Client: A tryptophan on one of the target's helices sits at the heart of this site. The target is a bacterial polymerase beta nucleotidyltransferase domain-containing protein, and the binder is a nanobody.

Target sequence: MRWNSMSPDEAPLQKRLAAIFSDTPGLCFAVLVGSRATGAASSSSDWDVALQWAKPGLDMDTLACEERLRERLAHALECSLESVDLINLSSAGLAMRAAVAEEGVPLYGDAELAWFHFLSRTWRELEQWQWEREHHAA

Starting nanobody: ELQLVESGGGLVQAGGSLTVSCAASGFTKSDHMSGWSRQAPGKERELVAYIQISGTKAYEDTVKGRFTISRDNAKNTLYLQMNSLKPEDTAMYYCARMSVSDDMGVYWGQGTQVTVSG

Here is the predicted structure of the unmutated complex.
């Protein structure tokens, strides 16, 4: 199933998820990725959600918020905790960040400066990575 | 051969409007995340607008409300409609496509110049 933020049939779930995210301290944005974002999902597919936290690195308050968020999402999505995969974008590699930028479906925070900043940074890093591949032997 | 070719740039007075276009060829997929970047004299290239595969759009703050990105998948063409142009919008405008498939990277054109006078 490809997630569509403006579908009338999905609006109550989308609104409930957005409320959960907005009630999560320190969360800048959340983006659906993976098969559910691209439309290749089955009913047994994981829910892959990429997160950008305001504070990079390890923080006990952020870790506690992430664990609580996983529980709230699993409850709202009516799935097991093991079916919810949370991806911390501050520690993700370039390939994952590029996939989020290209195929991700924003669930929360897409009007925020942090989201546009993430996209801009990811594009610049891809350009640099591509340049380095073309000129590495030199 | 993959190509992105921008067109529609030119000289326009402040307050005016202009649409730039980007025709793509050689791509086997028509649905890529696409965007417009610009580079003003003496500055680094900056992303100003994008459109995701899903159709979700976003804009850099200084162009929000004035610029509109759109695409026509049947024509494999990306557009940027620029309204209420200001001298600080003067730049070379580049279209780009991002791919995360087998050839991960950003593919861009040579640009089209937009000059806003007055």
């Amino acid at each position: 199933m490809r997630w569509n933020s403006m579908s009338p049939d999905e609006a109550p779930l989308q609104k409930r998820l957005a409320a959960i995210f907005s009630d999560t301290p320190g969360l800048c944005f959340a983006v659906l990725v993976g098969s559910r974002a691209t439309g290749a999902a089955s009913s047994s597919s994981d829910w892959d959600v990429a997160l950008q936290w305001a504070k990079p690195g390890l923080d006990m308050d952020t870790l506690a918020c992430e664990e609580r968020l996983r529980e709230r999402l699993a409850h709202a999505l009516e799935c097991s905790l093991e079916s919810v995969d949370l991806i911390n974008l501050s520690s993700a590699g370039l390939a994952m960040r590029a996939a989020v930028a290209e195929e991700g479906v924003p669930l929360y925070g897409d009007a925020e400066l942090a989201w546009f900043h993430f996209l801009s940074r990811t594009w610049r890093e891809l350009e640099q990575w591509q340049w380095e591949r073309e000129h590495h032997a030199a | 051969e993959l190509q992105l070719v921008e067109s529609g740039g030119g000289l326009v007075q402040a307050g005016g409007s202009l649409t730039v276009s980007c025709a793509a060829s050689g791509f086997t997929k028509s649905d890529h995340m696409s965007g417009w970047s610009r580079q003003a004299p003496g500055k680094e290239r900056e992303l100003v607008a994008y459109i995701q595969i899903s159709g979700t759009k976003a804009y850099e703050d200084t162009v929000k409300g004035r610029f509109t990105i759109s695409r026509d998948n049947a024509k494999n063409t990306l557009y940027l409609q620029m309204n209420s142009l200001k001298p600080e919008d003067t730049a070379m405008y580049y279209c780009a496509r991002m791919s995360v498939s087998d050839d991960m990277g950003v593919y861009w054109g040579q640009g089209t110049q937009v000059t806003v006078s007055g």

Consultant: That is W123, numbering each chain sequentially, with no antibody scheme. The target surrounds it with hydrophobic F116, L119 and L126, and also presents acidic E102 and E127. Every structure here is computed, and every verdict on binding is inferred from those structures, not measured.

Client: With the starting nanobody as the current lead, does M33R with I53R, A58Y and Y59F improve recognition of the target?

Consultant: No, predicted recognition worsens, and the candidate has no reliable pose. In the lead, M33 in CDR1 touches target A101, E102, L119 and W123, while I53 in CDR2 meets target E102 and E103. Arginine might suit those acids yet be too bulky, though no single change can be blamed.

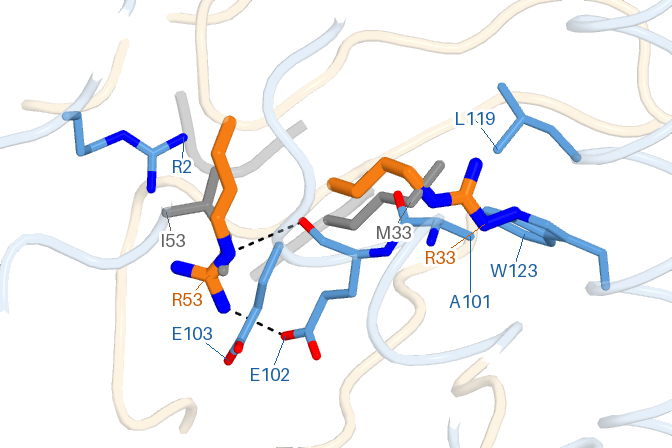
M33R and I53R near target A101, E102, E103, L119 and W123, with old side chains gray, new ones orange and target residues blue. Each close-up shows one of several predicted models, with close polar atoms joined by dashes; the text counts only contacts that most of the models share.

Client: How do you rate T56R with S99D?

Consultant: Most likely harmful, as modelled. Binder T56 rests on target P106, and S99 in CDR3 grazes target E102. Aspartate could repel that glutamate, but the candidate's placement is too uncertain to tell.

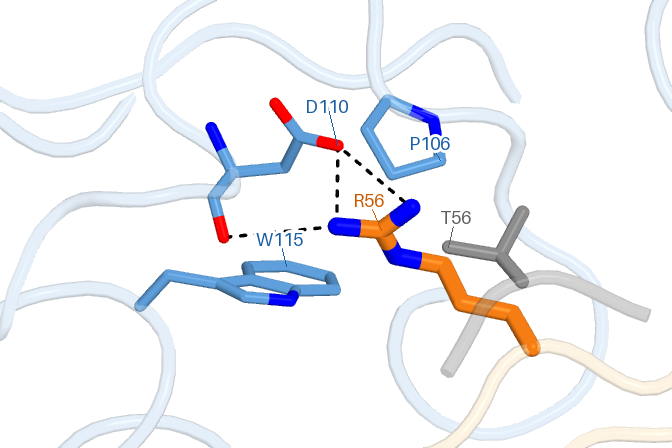
T56R beside target P106, D110 and W115.

Client: What is your verdict on H32F, Y50A, S99N and M104T?

Consultant: Unfavourable; predicted binding goes down, with no dependable pose. Binder Y50 hydrogen-bonds to target W115 and lies against F116 and L119, while binder M104 covers target A95, L126 and W129. Shrinking both plausibly sacrifices hydrophobic contact. The other two positions only brush target E102.

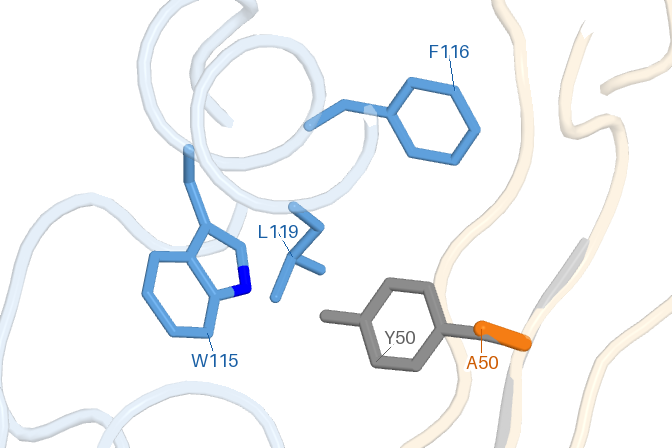
Y50A laid onto the earlier pose, with target W115, F116 and L119.

Client: Do G35W, I53R, V100F and V106H reduce the hold on the target?

Consultant: Yes, the predicted hold is reduced. In CDR3, V100 sits against target A98 and E102, and V106 against target W123 and L126. Binder G35 just reaches W123. Every replacement is larger, so crowding is possible, but no trustworthy pose shows it.

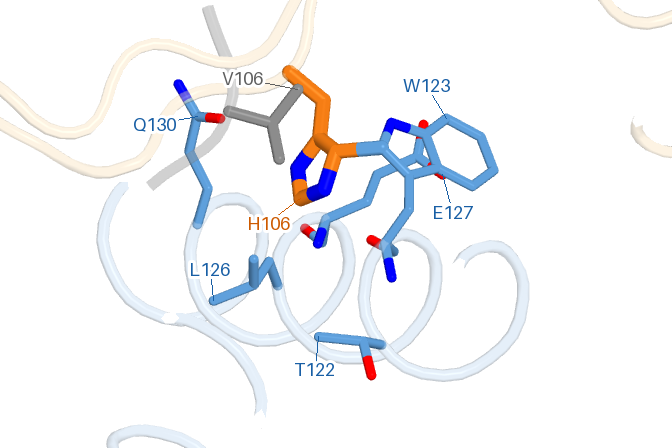
V106H among target W123, L126, E127 and Q130.

Client: Is binding worse or better with Y59F and V106D?

Consultant: Worse, by prediction, and the pose is unsettled. Binder Y59 hardly meets target F116. Aspartate at 106 would put a negative charge against the target's hydrophobic W123 and L126, a plausible cost, although that change is not isolated.

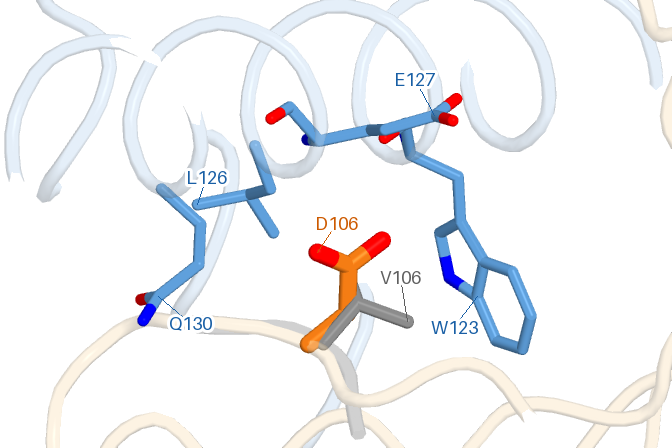
V106D among target W123, L126, E127 and Q130.

Client: Which way does binding move with S34L, T56S, S99G and V106I?

Consultant: Nowhere; it is predicted to stay about flat, so the lead stands. Binder S56 still meets target P106, and I106 keeps valine's contacts with target W123 and L126 and its backbone hydrogen bond to Q130. Binder positions 34 and 99 make little contact before or after.

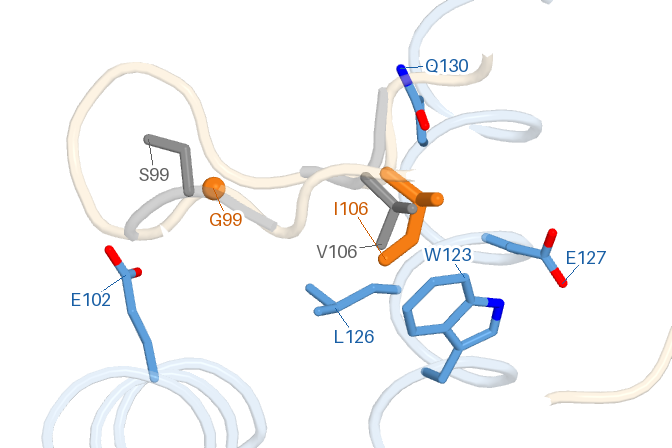
V106I and S99G with target E102, W123, L126 and Q130.

Client: Does T56Y alone improve recognition?

Consultant: No, computed recognition worsens. Threonine and serine both fit against target P106, whereas tyrosine leaves no convincing pose. I infer that this spot has little room for a ring.

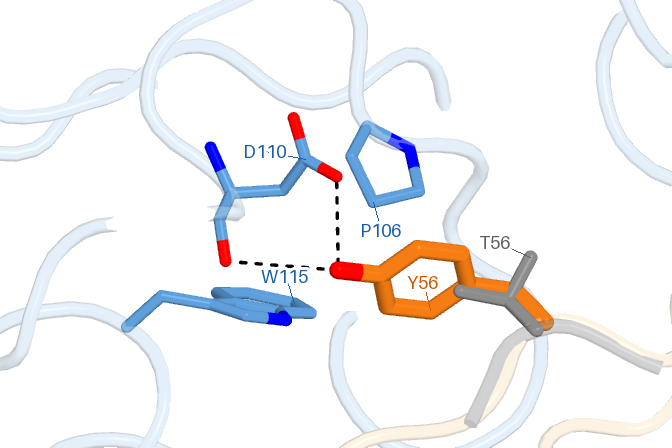
T56Y beside target P106, D110 and W115.

Client: Rate M33D, Y59L, S99K and V100I together.

Consultant: Most likely harmful, on the prediction. Aspartate replaces a methionine lying against target L119, W123 and E102, so it may bury a charge beside another acid. Binder V100 also contacts E102, while Y59 and S99 are peripheral. With no credible pose, the cause stays open.

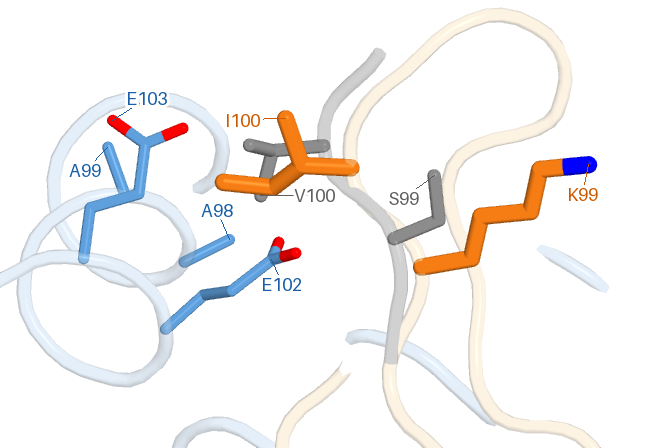
V100I and S99K near target A98, A99, E102 and E103.

Client: What verdict would you give M33Y, G35M, I53H and S99Y?

Consultant: Unfavourable; expected binding goes down. These changes add bulk at positions facing target E102 or W123. They may overfill the interface, but the candidate cannot be placed with confidence.

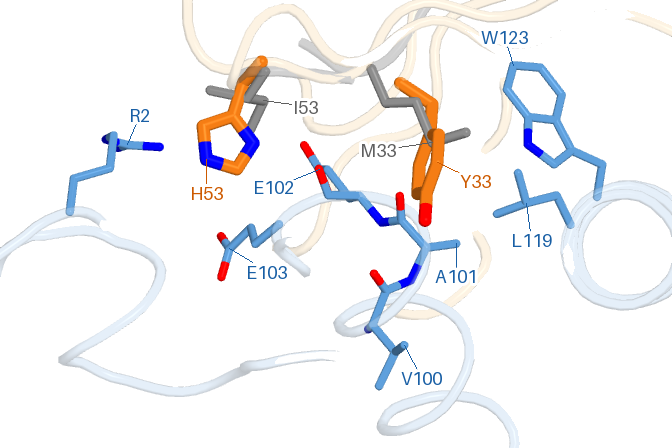
M33Y and I53H laid onto the earlier pose, near target A101, E102, E103, L119 and W123.

Client: Does M33A reduce the hold?

Consultant: No, the predicted hold becomes firmer, and this candidate is now the current lead. Of methionine's partners, alanine keeps only target E102. Meanwhile binder Y50 gives up target W115 and F116 to lie against A101 and W123, hydrogen-bonding to the A101 backbone. Methionine may have been obstructing its neighbour: touching many residues need not mean fitting well.

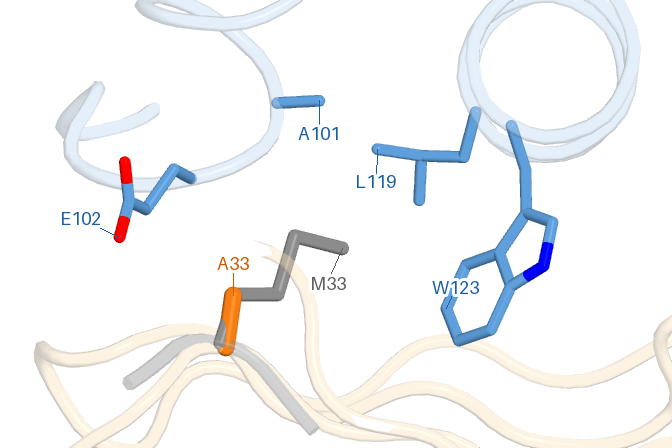
M33A with target A101, E102, L119 and W123.

Client: Is binding worse or better with S34Y and M104L added?

Consultant: Neither; it is essentially unchanged in the prediction, and neither change is kept. Leucine covers target A95, L126 and W129 as methionine does, suggesting that either hydrophobic chain serves. Binder residue 34 still only skims target W123.

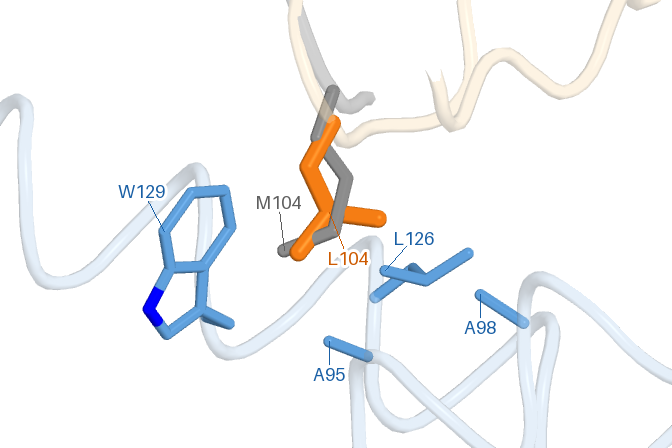
M104L against target A95, L126 and W129.

Client: Which direction does binding move with Q52L and V100T?

Consultant: Sharply upward, as predicted, and both enter the current lead. Binder Q52 hydrogen-bonds to the backbone of target V100, A101 and G104; leucine instead nestles against A101, G104, W115 and L119. Binder T100 retains valine's contact with target A98 and E102, and its hydroxyl can hydrogen-bond to E102. Better hydrophobic burial and that polar partner could both contribute, even though binder R45 loses its salt bridge to target E127.

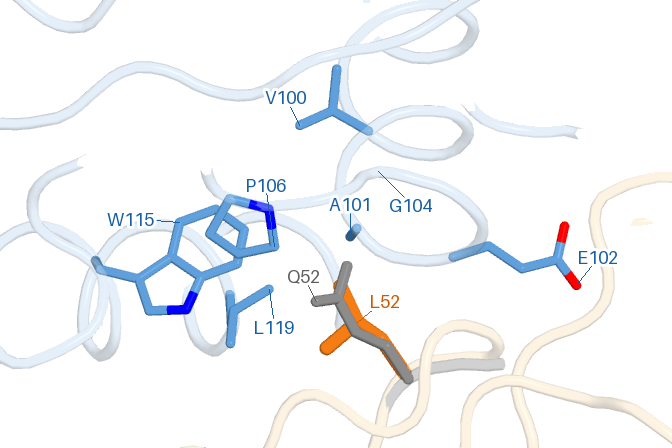
Q52L among target V100, A101, G104, W115 and L119.

Client: Do A33H and Y50F improve recognition?

Consultant: No, predicted recognition worsens greatly, and no reliable pose remains. In the lead, A33 touches target E102, and Y50 lies on target L119 and W123. Histidine may restore the crowding that alanine seemed to relieve, but this pair cannot separate that from losing tyrosine's hydroxyl.

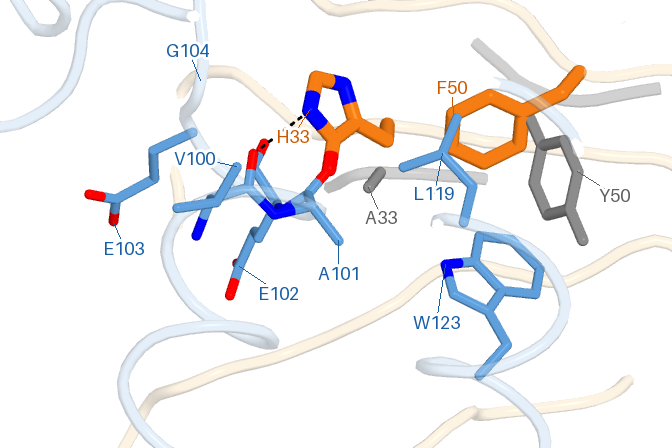
Y50F and A33H near target A101, E102, L119 and W123.

Client: How would you rate T100F?

Consultant: Most likely very harmful, by prediction. Phenylalanine reaches target A95, A98 and L126 and has a backbone hydrogen bond to E102, but threonine's side-chain bond to E102 is gone. Binder L52 also loses target L119. A small polar group seems worth more here than extra hydrophobic surface.

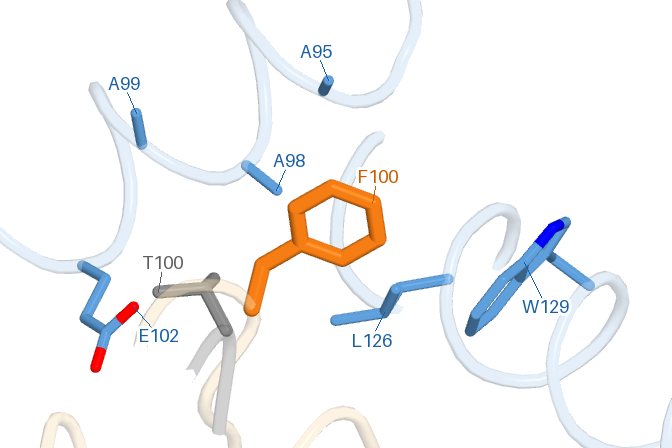
T100F with target A95, A98, E102 and L126.

Client: Your verdict on S34L, T56S, M98L and V106I?

Consultant: Neutral; computed binding is about flat, and the lead stays. Binder L98 keeps target E102 and L126 but drops methionine's contacts with A101 and W123, while binder H32 gains a hydrogen bond to E102. Binder S56 and I106 preserve the old contacts, and L34 makes no lasting one. Gains and losses may cancel.

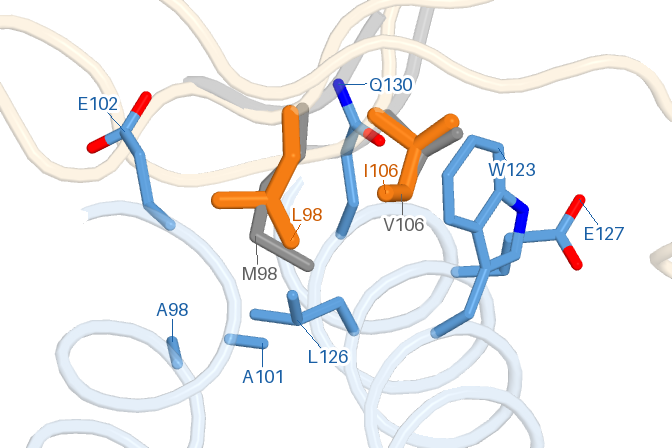
M98L and V106I with target A101, E102, W123, L126 and Q130.

Client: Does V106I by itself reduce the hold?

Consultant: No, the modelled hold is about the same, so the lead keeps valine. Both residues contact target W123, L126 and E127, with a backbone hydrogen bond to Q130. The extra carbon apparently adds little.

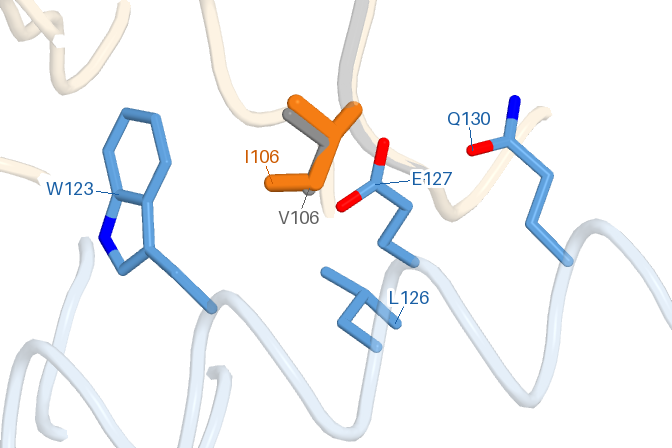
V106I against target W123, L126, E127 and Q130.

Client: Is binding worse or better with Y50F, T56S, G105R and V106I?

Consultant: Better, as predicted, and all four join the current lead. Binder F50 adds target F116 and S120 to tyrosine's L119 and W123. Where glycine made scant contact, binder R105 lies along target Q130 and forms a salt bridge with E134. It approaches the target's like-charged R133, but binder D103 now pairs with that arginine. Binder S56 and I106 keep the same partners, so I suspect Y50F, G105R or both. This also points to histidine as the likelier problem in the A33H and Y50F pair.

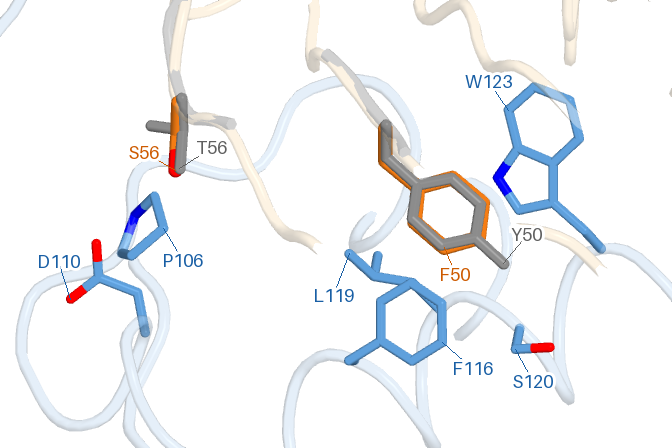
Y50F and T56S with target P106, F116, L119, S120 and W123.

Client: Which way does binding move with S99H?

Consultant: Downward, in the prediction, so serine stays. Either residue only grazes target E102, so local contacts do not explain it. Farther off, binder F50 loses target F116 and S120, and binder L47 trades target W123 for F116. The pose may shift unfavourably, although binder R45 regains its salt bridge to target E127.

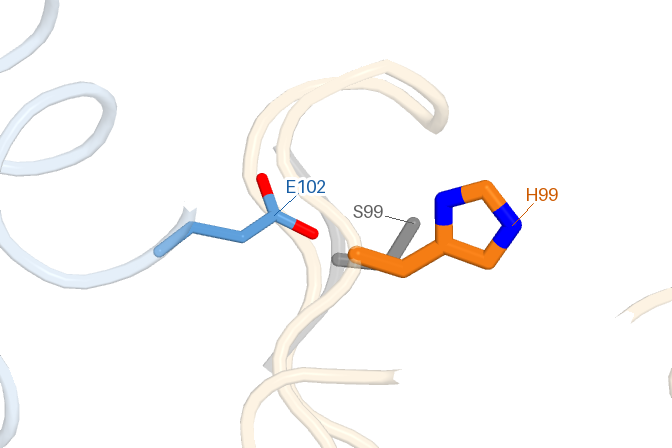
S99H beside target E102.

Client: Which candidate ranks best overall?

Consultant: The one carrying M33A, Y50F, Q52L, T56S, V100T, G105R and V106I. Its predicted binding is far better than the starting nanobody's, and its interface is modelled with confidence.

Its sequence: ELQLVESGGGLVQAGGSLTVSCAASGFTKSDHASGWSRQAPGKERELVAFILISGSKAYEDTVKGRFTISRDNAKNTLYLQMNSLKPEDTAMYYCARMSTSDDMRIYWGQGTQVTVSG

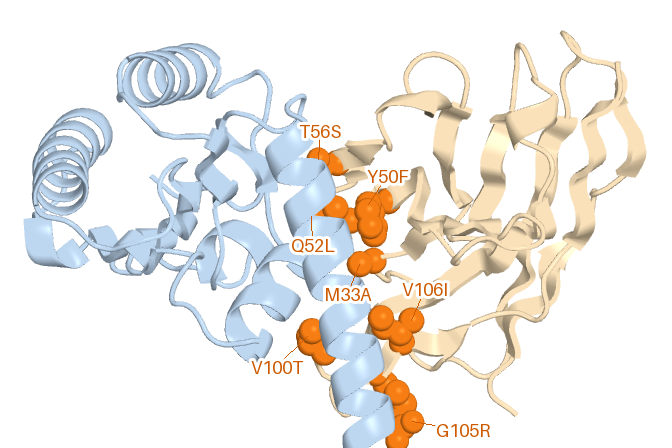
The whole final complex, with the target pale blue, the binder pale orange and side chains that differ from the start as orange spheres.

Client: What does this target want from a binder?

Consultant: The predictions favour hydrophobic cover around target W123, supplied by binder L47, F50, A96, M98 and valine or isoleucine at 106. Beside that, they favour leucine at binder 52 against target W115 and L119, and methionine or leucine at binder 104 against target L126 and W129.

Near target E102, they favour small binder side chains: alanine at 33, serine at 99 and a hydrogen-bonding threonine at 100. At the edge, binder D103 and R105 complement target R133 and E134. The gains involving L52, T100, F50 and R105 come in combinations, so their individual shares are unknown.

On the binder, the predictions argue against tyrosine at 56, histidine at 99 and especially phenylalanine at 100. With less certainty, because those changes come in groups, they also discourage rings or charges at 33, removing the ring at 50, and aspartate or histidine at 106.